# Substitutions in a minibinder against a Parcubacteria peptidase MA-like protein

The target was a peptidase MA-like domain-containing protein from the Parcubacteria group, possibly a single domain of it.

Target sequence: MKYIQDISWYRNNYLNINLIKEETPHYFFYFQKESLAEKNIKSIIDIKEVHYEKVLNWLKLNNNRKINYYLYPSLKEKKFLMGDNSLGNAIWEELEIENRESNSKKFEIHVVYSEKCKFIGEHEDTHLLSLPWGLSIYLFCEGLAQYMENSFMGEDLHVVAKKLLQKNKLYSLEWLLENSNWNNVDSVVIYPQVGSFIKYLIESYGKENFKKVYQSTSRKKETAENSLEINKVYQKNINQLEKEWHLFLKK

Starting binder sequence: MSEKIEKLLDELSKIPEKDLGKMQEKFSELFKNISPEIFNEIYKNYIETDDFDEFIEFLKKVFKKQ

Predicted structure:
């Protein structure tokens, strides 16, 4: 779903845009001269360095790679320069596609930063910083990322999910186990949905159980196999967990 | 304008704009060897134009001059 084209084309073409680079302890920030990001860069740095520590400490991991963090003035510009129509995305090289070490070492975040949309939350950082846990299914990867941000458009995850449940807008969690189904989802529903569900799992069944299921499920496994892993960890299938979560939201 | 570039522009004009993967493949090939100054003109036009067909016509003009 968040697969990104090779960025070499974008970097070569980006050289003619007045791109400013700012180095910080854990980031290289890239932004256009005279953009809102340039105006606010000191505040952005302070926010992102706090996010970095929060996410990494929660995961109990170490990381020595700086994140290349790109701030775009609009979705239109991000679409053209990045080739992605989302407000934010993370890019990493799957470690061993090719043994091409230097060109395969993508470790990047691309976000929109405008007056209307300051998309600089913990979501994308979590995708990159959680890589040592492995690449789980989208339900768990996107759910963890949104849980770490712990909101959706400034609102509480459970509050938004409850409203969506009341409107009968939530996707079936069983249907969301299949990664290919994520090509057909509405982002204003899916992100608060999976964020609320993962928050429920972590708070009701504990972080260690969530880590276990995250690491035992994989986008390289069949959906049926991932379903068995969920049942091993929680002693419940996804439909039972969904029912519990829905009842929780109604309280 | 080279035959290769004409073909790329023709293919671009037929790709649904929502097909970002295909569009990006063609952009990567089309823009591979252009000068920084020319890319900046293309970038400005893309940002200022709301009509993708109009953008494609602009690209055609740019590559005729090249």
């Amino acid at each position: 779903m968040k697969y990104i084209q090779d960025i070499s084309w974008y970097r070569n073409n980006y050289l003619n845009i007045n791109l400013i680079k700012e180095e910080t302890p854990h980031y290289f920030f890239y932004f256009q001269k005279e953009s809102l990001a340039e105006k606010n860069i000191k505040s952005i740095i302070d926010i992102k360095e706090v996010h970095y520590e929060k996410v990494l400490n929660w995961l109990k991991l170490n990381n020595n790679r700086k994140i290349n963090y790109y701030l775009y003035p609009s979705l239109k510009e991000k679409k053209f320069l990045m080739g992605d129509n989302s407000l934010g995305n993370a890019i990493w090289e799957e470690l061993e596609i090719e043994n091409r070490e230097s060109n395969s070492k993508k470790f990047e975040i691309h976000v929109v930063y405008s007056e209307k949309c300051k998309f600089i939350g913990e979501h994308e950082d979590t995708h990159l910083l959680s890589l040592p846990w492995g690449l789980s299914i989208y339900l768990f990867c996107e759910g963890l990322a949104q849980y770490m941000e712990n909101s959706f458009m400034g609102e509480d995850l459970h509050v938004v999910a409850k409203k969506l449940l009341q409107k009968n807008k939530l996707y079936s969690l069983e249907w969301l186990l299949e990664n290919s189904n994520w090509n057909n989802v509405d982002s204003v529903v899916i992100y608060p949905q999976v964020g609320s569900f993962i928050k429920y799992l972590i708070e009701s069944y504990g972080k260690e159980n969530f880590k276990k299921v995250y690491q035992s499920t994989s986008r390289k496994k069949e959906t049926a196999e991932n379903s068995l892993e969920i049942n091993k960890v929680y002693q419940k299938n996804i439909n039972q967990l969904e029912k519990e979560w829905h009842l929780f939201l109604k309280k | 304008m080279s035959e290769k570039i004409e073909k790329l522009l023709d293919e671009l004009s037929k790709i649904p704009e929502k097909d970002l993967g295909k569009m990006q493949e063609k952009f990567s090939e089309l823009f591979k060897n252009i000068s920084p100054e020319i890319f900046n003109e293309i970038y400005k036009n893309y940002i200022e134009t709301d009509d993708f067909d109009e953008f494609i016509e602009f690209l055609k003009k740019v590559f005729k001059k090249q």

Every structure and outcome here was computed, and none reflects a measured affinity.

## Phe27Tyr and Pro36Asn

With Phe27Tyr and Pro36Asn, the modelled interface improved over the starting design. Tyr27, in the binder's second helix, kept an aromatic ring against the target's Phe80. Near the start of the third helix, Pro36 had rested on the target's Asn16, whereas Asn36 lay against Ile17. The more flexible asparagine may have fitted this spot better, though neither substitution was tested alone. Both were carried forward in the running best.

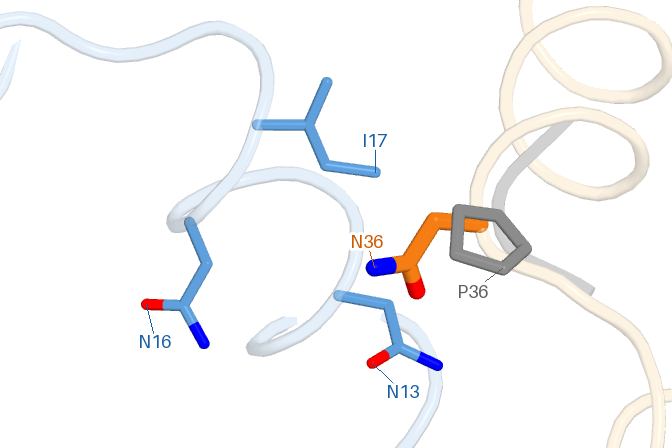
Pro36Asn near Asn13, Asn16 and Ile17, with the old side chain in gray, the new one in orange and target residues in blue. These views use one predicted model apiece and draw its polar contacts as dashes; a bond that most other predictions lack is treated as absent in the text.

## Phe31Met and Lys32Gln

The variant carrying Phe31Met and Lys32Gln scored far below the running best, and the model could not place it reliably. Phe31, in the second helix, had sat against the target's Tyr10 and Phe80, while the binder's neighbouring Lys32 had no regular partner. Trading a flat ring for a flexible chain between aromatic residues was the likelier cause.

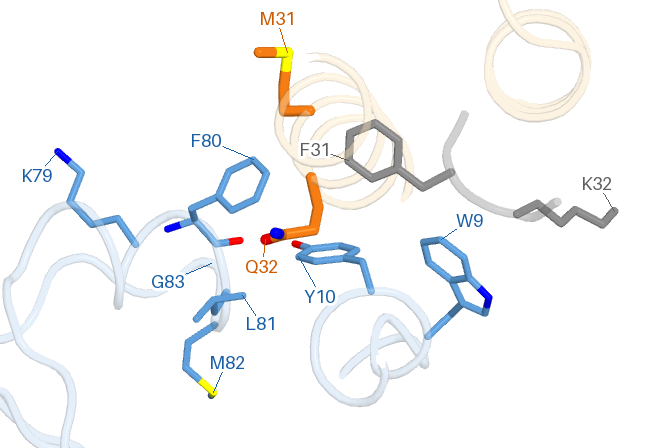
Phe31Met and Lys32Gln overlaid on the earlier pose, near target Trp9, Tyr10 and Phe80.

## Gln24Ser, Asn40Lys and Phe52His

Together, Gln24Ser, Asn40Lys and Phe52His were predicted to weaken binding. From the second helix, Gln24 had touched the target's Ile7 and Gly83 and hydrogen-bonded to the Met82 backbone. Serine, probably too short for that bond, only grazed Tyr10 and Gly83. In the third helix, Lys40 lay against the target's Ile17, giving up Asn40's hydrogen bond to Asn18. Position 52 stayed off the interface.

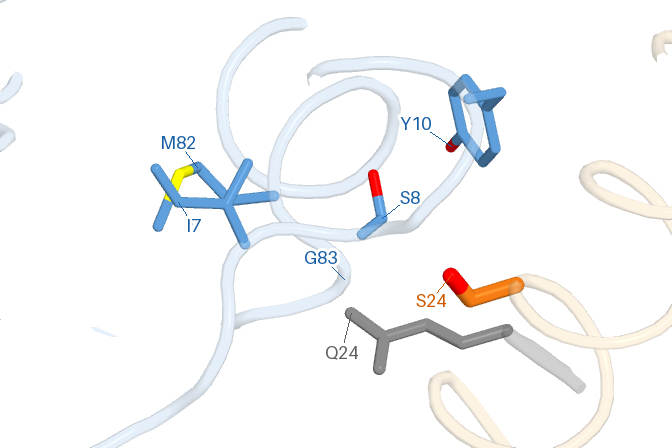
Gln24Ser beside target Ile7, Tyr10, Met82 and Gly83.

## Gln24Ile, Tyr27Asn and Lys32Leu

Combining Gln24Ile, Tyr27Asn and Lys32Leu made the binder far less likely to bind, by the model. No dependable bound structure emerged. Isoleucine could not supply the side-chain hydrogen bond to the target's Met82, and Asn27 removed a ring from beside Phe80. Either loss could have mattered, whereas the binder's Lys32 had no lasting contact to lose.

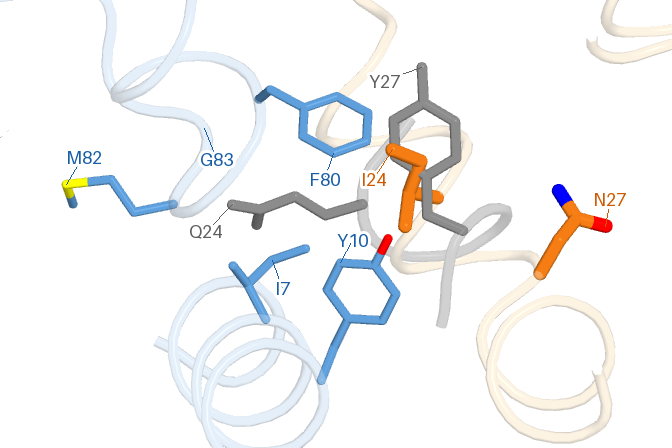
Gln24Ile and Tyr27Asn with target Ile7, Tyr10, Phe80, Met82 and Gly83.

## Gln24Ser, Asn36Pro and Asn40Lys

The modelled interface deteriorated sharply with Gln24Ser, Asn36Pro and Asn40Lys. Ser24 only brushed the target's Tyr3 and Tyr10, Pro36 returned to Asn16, and Lys40 again traded the Asn18 hydrogen bond for contact with Ile17. The binder moved, bringing its Ser28 against the target's Trp9 but pulling its Leu20 off the target's Gly83–Asn85 loop. The drop exceeded that of the earlier Ser24/Lys40 variant, hinting that Asn36 was useful, although that variant also carried Phe52His.

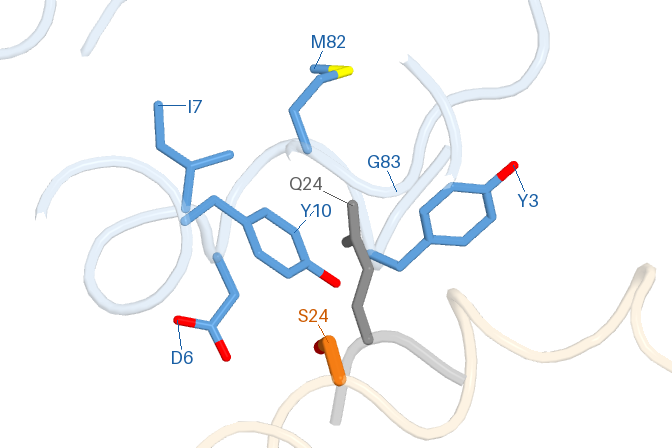
Gln24Ser among target Tyr3, Ile7, Tyr10, Met82 and Gly83.

## Leu20Met, Asn36Arg and Asn40His

Leu20Met, Asn36Arg and Asn40His were predicted to be damaging as a set. Leu20, early in the second helix, had covered the target's Gly83, Asp84 and Asn85, but methionine reached only Lys79 and Gly83. Arg36 sat against Asn16 instead of Ile17, and His40 skimmed Asn18 without the hydrogen bond. The binder's Phe39 gained contact with the target's Asn13, while Gln24 lost Ile7. Poorer coverage of the loop and the missing bond plausibly outweighed the gain.

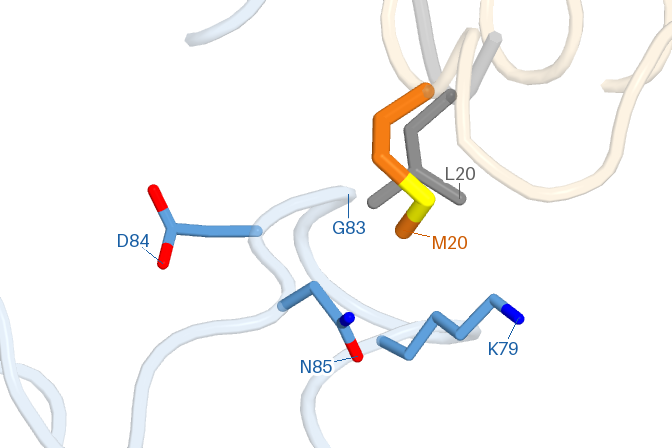
Leu20Met beside target Lys79, Gly83, Asp84 and Asn85.

## Gln24Tyr and Phe39Tyr

Introducing Gln24Tyr and Phe39Tyr gave a variant that scored below the running best. Tyr24 still met the target's Ile7 and Gly83 but made no hydrogen bond to Met82. Phe39, in the third helix, had nestled among the target's Tyr10, Tyr14 and Phe80, and Tyr39 kept only Phe80. The binder also changed position, perhaps to accommodate the ring at 24 or the hydroxyl at 39.

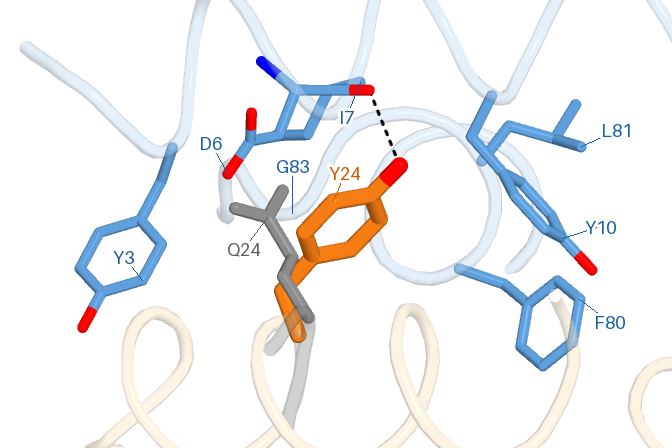
Gln24Tyr near target Ile7, Tyr10, Phe80 and Gly83.

## Phe39Tyr, Asp50Thr and Phe55Trp

Phe39Tyr, Asp50Thr and Phe55Trp were predicted to weaken binding severely. The complex was too uncertain for new contacts to be read. Asp50, in the loop after the third helix, had formed a salt bridge with the target's Lys76, which neutral threonine could not replace. Phe39 and the fourth helix's Phe55 had both touched the target's Phe80, so enlarging both may have crowded it.

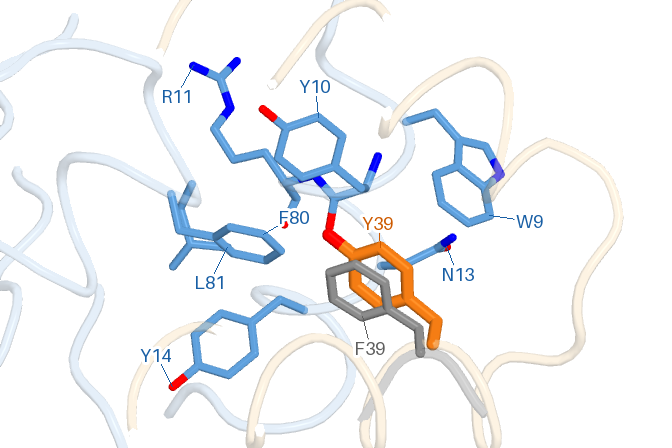
Phe39Tyr overlaid on the earlier pose, near target Tyr10, Tyr14 and Phe80.

## Gln24Trp, Ile34Leu and Phe39Leu

With Gln24Trp, Ile34Leu and Phe39Leu, the design scored far below the running best and had no convincing placement. Tryptophan put a bulky double ring where glutamine had bonded to the target's backbone, and Leu39 removed a ring from the target's aromatic patch. Both seemed likelier causes than the conservative swap at 34, a loop position outside the interface.

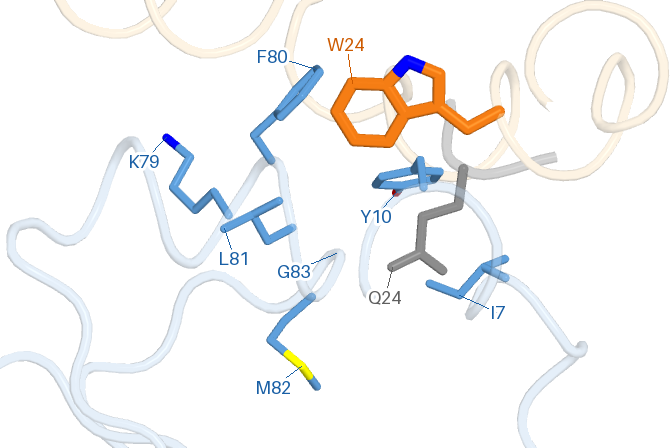
Gln24Trp overlaid on the earlier pose, near target Ile7, Met82 and Gly83.

## Phe31Tyr and Lys32His

By the model, Phe31Tyr with Lys32His was much less likely to bind. Its position on the target was unresolved. Tyrosine preserved the ring that had met the target's Tyr10 and Phe80, so aromatic character alone did not save this variant. The hydroxyl may have lacked room or a partner, although an effect of His32 could not be excluded.

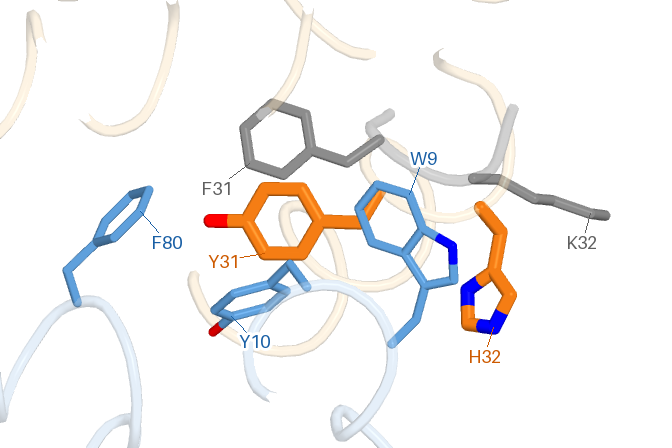
Phe31Tyr and Lys32His overlaid on the earlier pose, near target Trp9, Tyr10 and Phe80.

## Leu20Val, Glu25Leu and Ile47Lys

Leu20Val, Glu25Leu and Ile47Lys were predicted to strengthen binding. The compact Val20 kept the target's Gly83–Asn85 loop and added Lys79. Leu25 lightly touched the target's Ile4, Gln5 and Asp6, where glutamate had made no lasting contact. Like isoleucine, Lys47 in the third helix hydrogen-bonded through its backbone to the target's Lys76 and lay against Glu77, whose negative charge may have suited it.

The binder settled differently, and its Tyr46 gained a hydrogen bond to the target's Lys76 backbone. Its Phe31 and Phe39 left the target's Tyr10, and its Tyr43 left Tyr14. Credit could not be assigned to one substitution, and all three joined the running best.

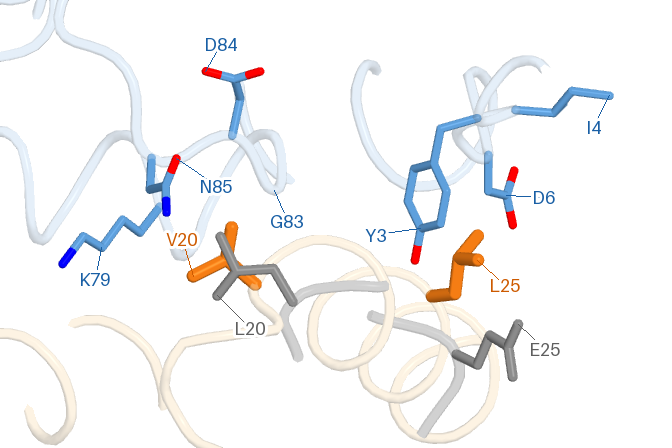
Leu20Val and Glu25Leu with target Ile4, Asp6, Lys79 and Gly83–Asn85.

## Lys22Asn, Leu25Phe and Phe31Leu

The combination of Lys22Asn, Leu25Phe and Phe31Leu was predicted to be highly damaging, and yielded no trustworthy complex. Phe31 had by then been lying against the target's Trp9 and Phe80, and leucine, although hydrophobic, offered no flat face to those rings. That was the main suspect, since the binder's Lys22 had been free of the target and Leu25 only marginally involved.

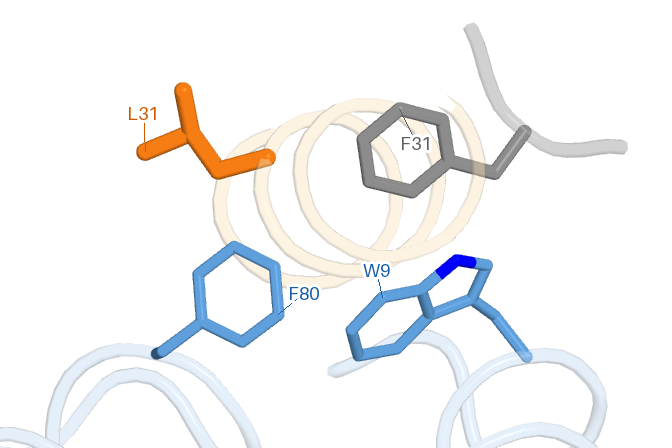
Phe31Leu overlaid on the earlier pose, beside target Trp9 and Phe80.

## Gln24Asn, Asp51Asn and Lys60Tyr

The modelled interface improved with Gln24Asn, Asp51Asn and Lys60Tyr. In the running best, Gln24 had touched the target's Trp9, Met82 and Gly83 but no longer made a hydrogen bond. The shorter Asn24 gave up Trp9, kept the others and bonded to the Phe80 backbone. Positions 51 and 60 stayed clear of the target, so the new bond was the most direct explanation, though it was not isolated. All three substitutions were kept.

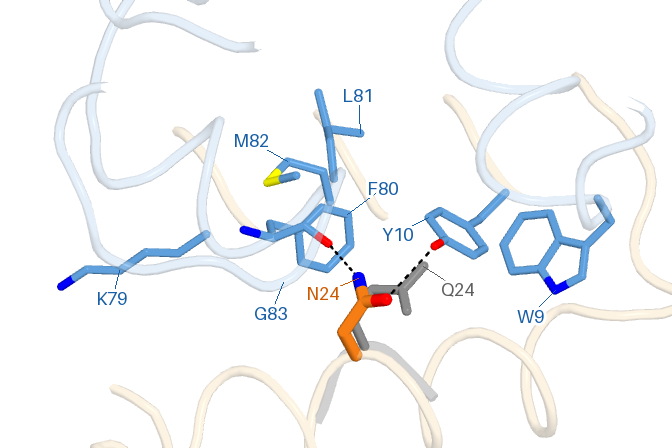
Gln24Asn near target Trp9, Phe80, Met82 and Gly83.

## Met23Gln and Thr49Ser

Met23Gln and Thr49Ser were predicted to be tolerated, scoring about level with the running best, which stayed in place. Position 23 made no regular target contact with either side chain. In the loop, Ser49 retained threonine's hydrogen bond to the target's Lys76, as expected for a bond made through the binder's backbone. The neighbouring Asp50 lost its salt bridge to Lys76, without an evident net cost.

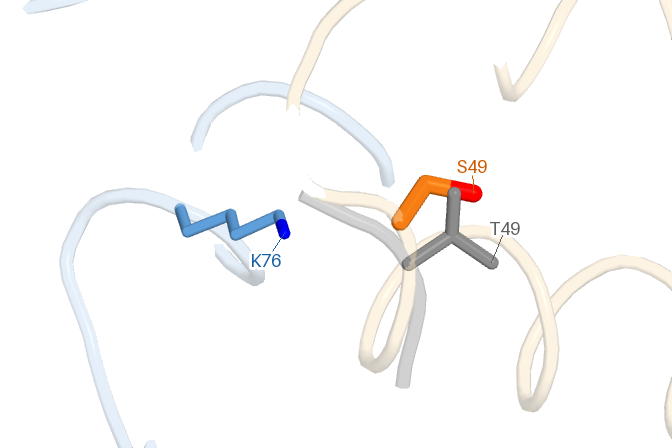
Thr49Ser beside target Lys76.

## Ser13Ala and Thr49Ser

Pairing Ser13Ala with Thr49Ser was predicted to weaken binding. Ser49 again kept the backbone bond while the Asp50 salt bridge disappeared. The binder's position 13, in the first helix, remained away from the target. Meanwhile, Tyr27 gained the target's Tyr10, and Asn36 touched its Ile17 and hydrogen-bonded to its Asn13. These contacts did not explain why the variant fared worse than the previous one.

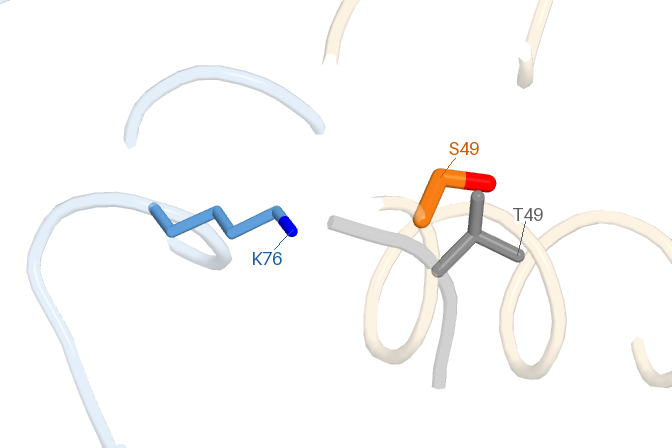
Thr49Ser and the target's Lys76.

## Lys44Asp, Thr49Ser and Gln66Leu

A variant with Lys44Asp, Thr49Ser and Gln66Leu scored below the running best. Neither 44 nor 66 engaged the target before or after. Ser49 held the backbone bond to the target's Lys76, and the Asp50 salt bridge was again missing. Since that loss had been tolerated once, it could not fully account for the decline. Aspartate, a poor helix former, may have unsettled the third helix.

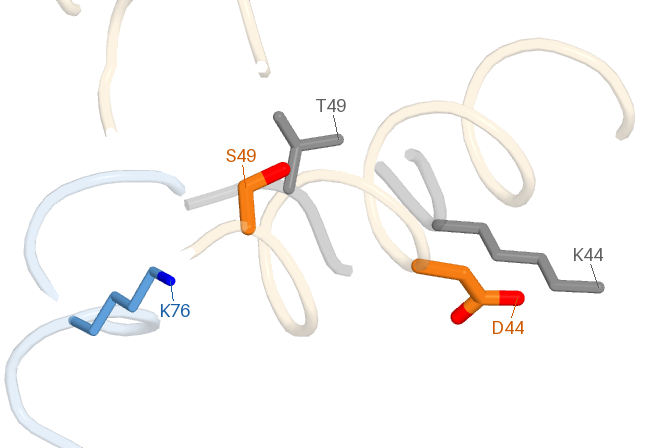
Thr49Ser and Lys44Asp with target Lys76.

## Gly21Asn, Asn24Tyr and Phe31Arg

Gly21Asn, Asn24Tyr and Phe31Arg left the design far less likely to bind, by the model, which found no reliable arrangement. Asn21 added a side chain where glycine had just brushed the target's Gly83. Tyr24 replaced the amide bonded to the Phe80 backbone, and Arg31 put a charge where a ring had met Trp9 and Phe80. Any of these could have contributed.

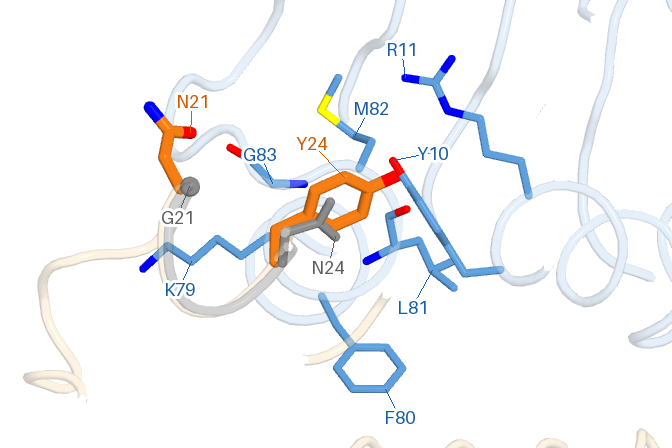
Asn24Tyr and Gly21Asn overlaid on the earlier pose, near target Phe80, Met82 and Gly83.

## Val20Thr, Phe31Trp and Asn40His

With Val20Thr, Phe31Trp and Asn40His, the modelled interface deteriorated greatly, leaving the binder's placement uncertain. Threonine added polarity where valine had covered the target's Lys79 and Gly83–Asn85, and tryptophan may have been too large beside Trp9 and Phe80. Asn40 had only skimmed the target's Asn16 and Ile17, so it had less to lose.

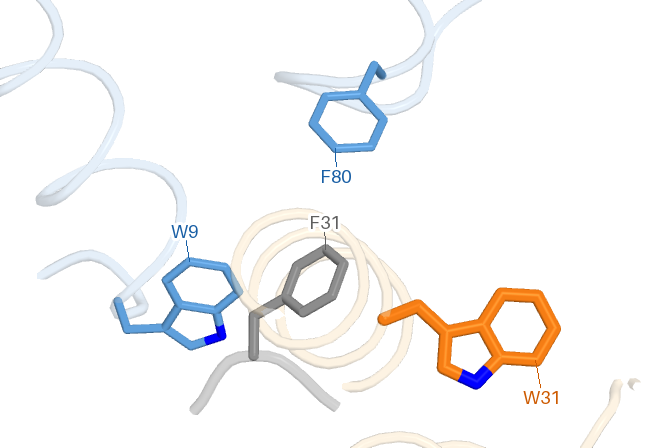
Phe31Trp overlaid on the earlier pose, beside target Trp9 and Phe80.

## The final design

The overall best carried Leu20Val, Gln24Asn, Glu25Leu, Phe27Tyr, Pro36Asn, Ile47Lys, Asp51Asn and Lys60Tyr. It scored far above the starting design, and its interface was predicted with confidence.

Final binder sequence: MSEKIEKLLDELSKIPEKDVGKMNLKYSELFKNISNEIFNEIYKNYKETDNFDEFIEFLYKVFKKQ

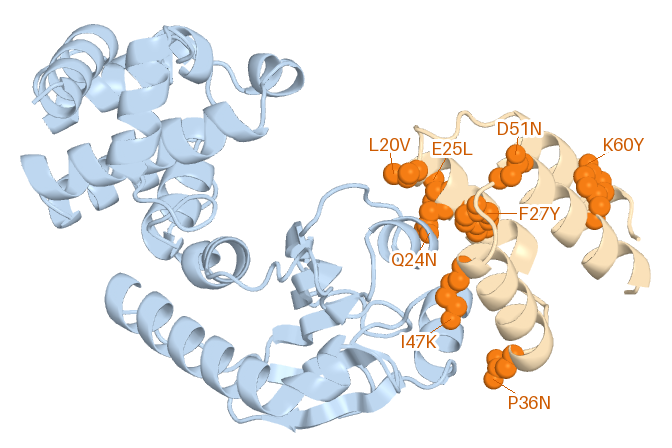
The whole final complex, with the target in pale blue, the binder in pale orange and side chains that differ from the start as orange spheres.

## What this target wants from a binder

The predictions favored a cluster of rings around the target's Phe80, supplied by the binder's Tyr27, Phe31, Phe39, Tyr43, Tyr46 and Phe55. Phe31 and Phe39 also met the target's Trp9. Every variant replacing either phenylalanine scored lower, drastically so at 31, although other substitutions always came along. Tyr43 was never varied, but combined contact with the target's Ile17 and Leu81 with hydrogen bonds to its Gln32 and Glu77.

Toward the target's Gly83–Asn85 loop, the model preferred designs with a compact hydrophobic residue at binder position 20 and an amide at 24, ideally asparagine reaching the target's backbone. Along the third helix, the best design had asparagine at 36 and 40 and lysine at 47, beside the target's Glu77. The target's Lys76 was held by backbone hydrogen bonds from binder residues 46, 47 and 49 and a salt bridge from Asp50, which disappeared whenever Thr49 became serine.

The predictions argued against reshaping the phenylalanines, even by a hydroxyl, removing the ring at 27, putting serine or bulky hydrophobic residues at 24, and using lysine or histidine at 40.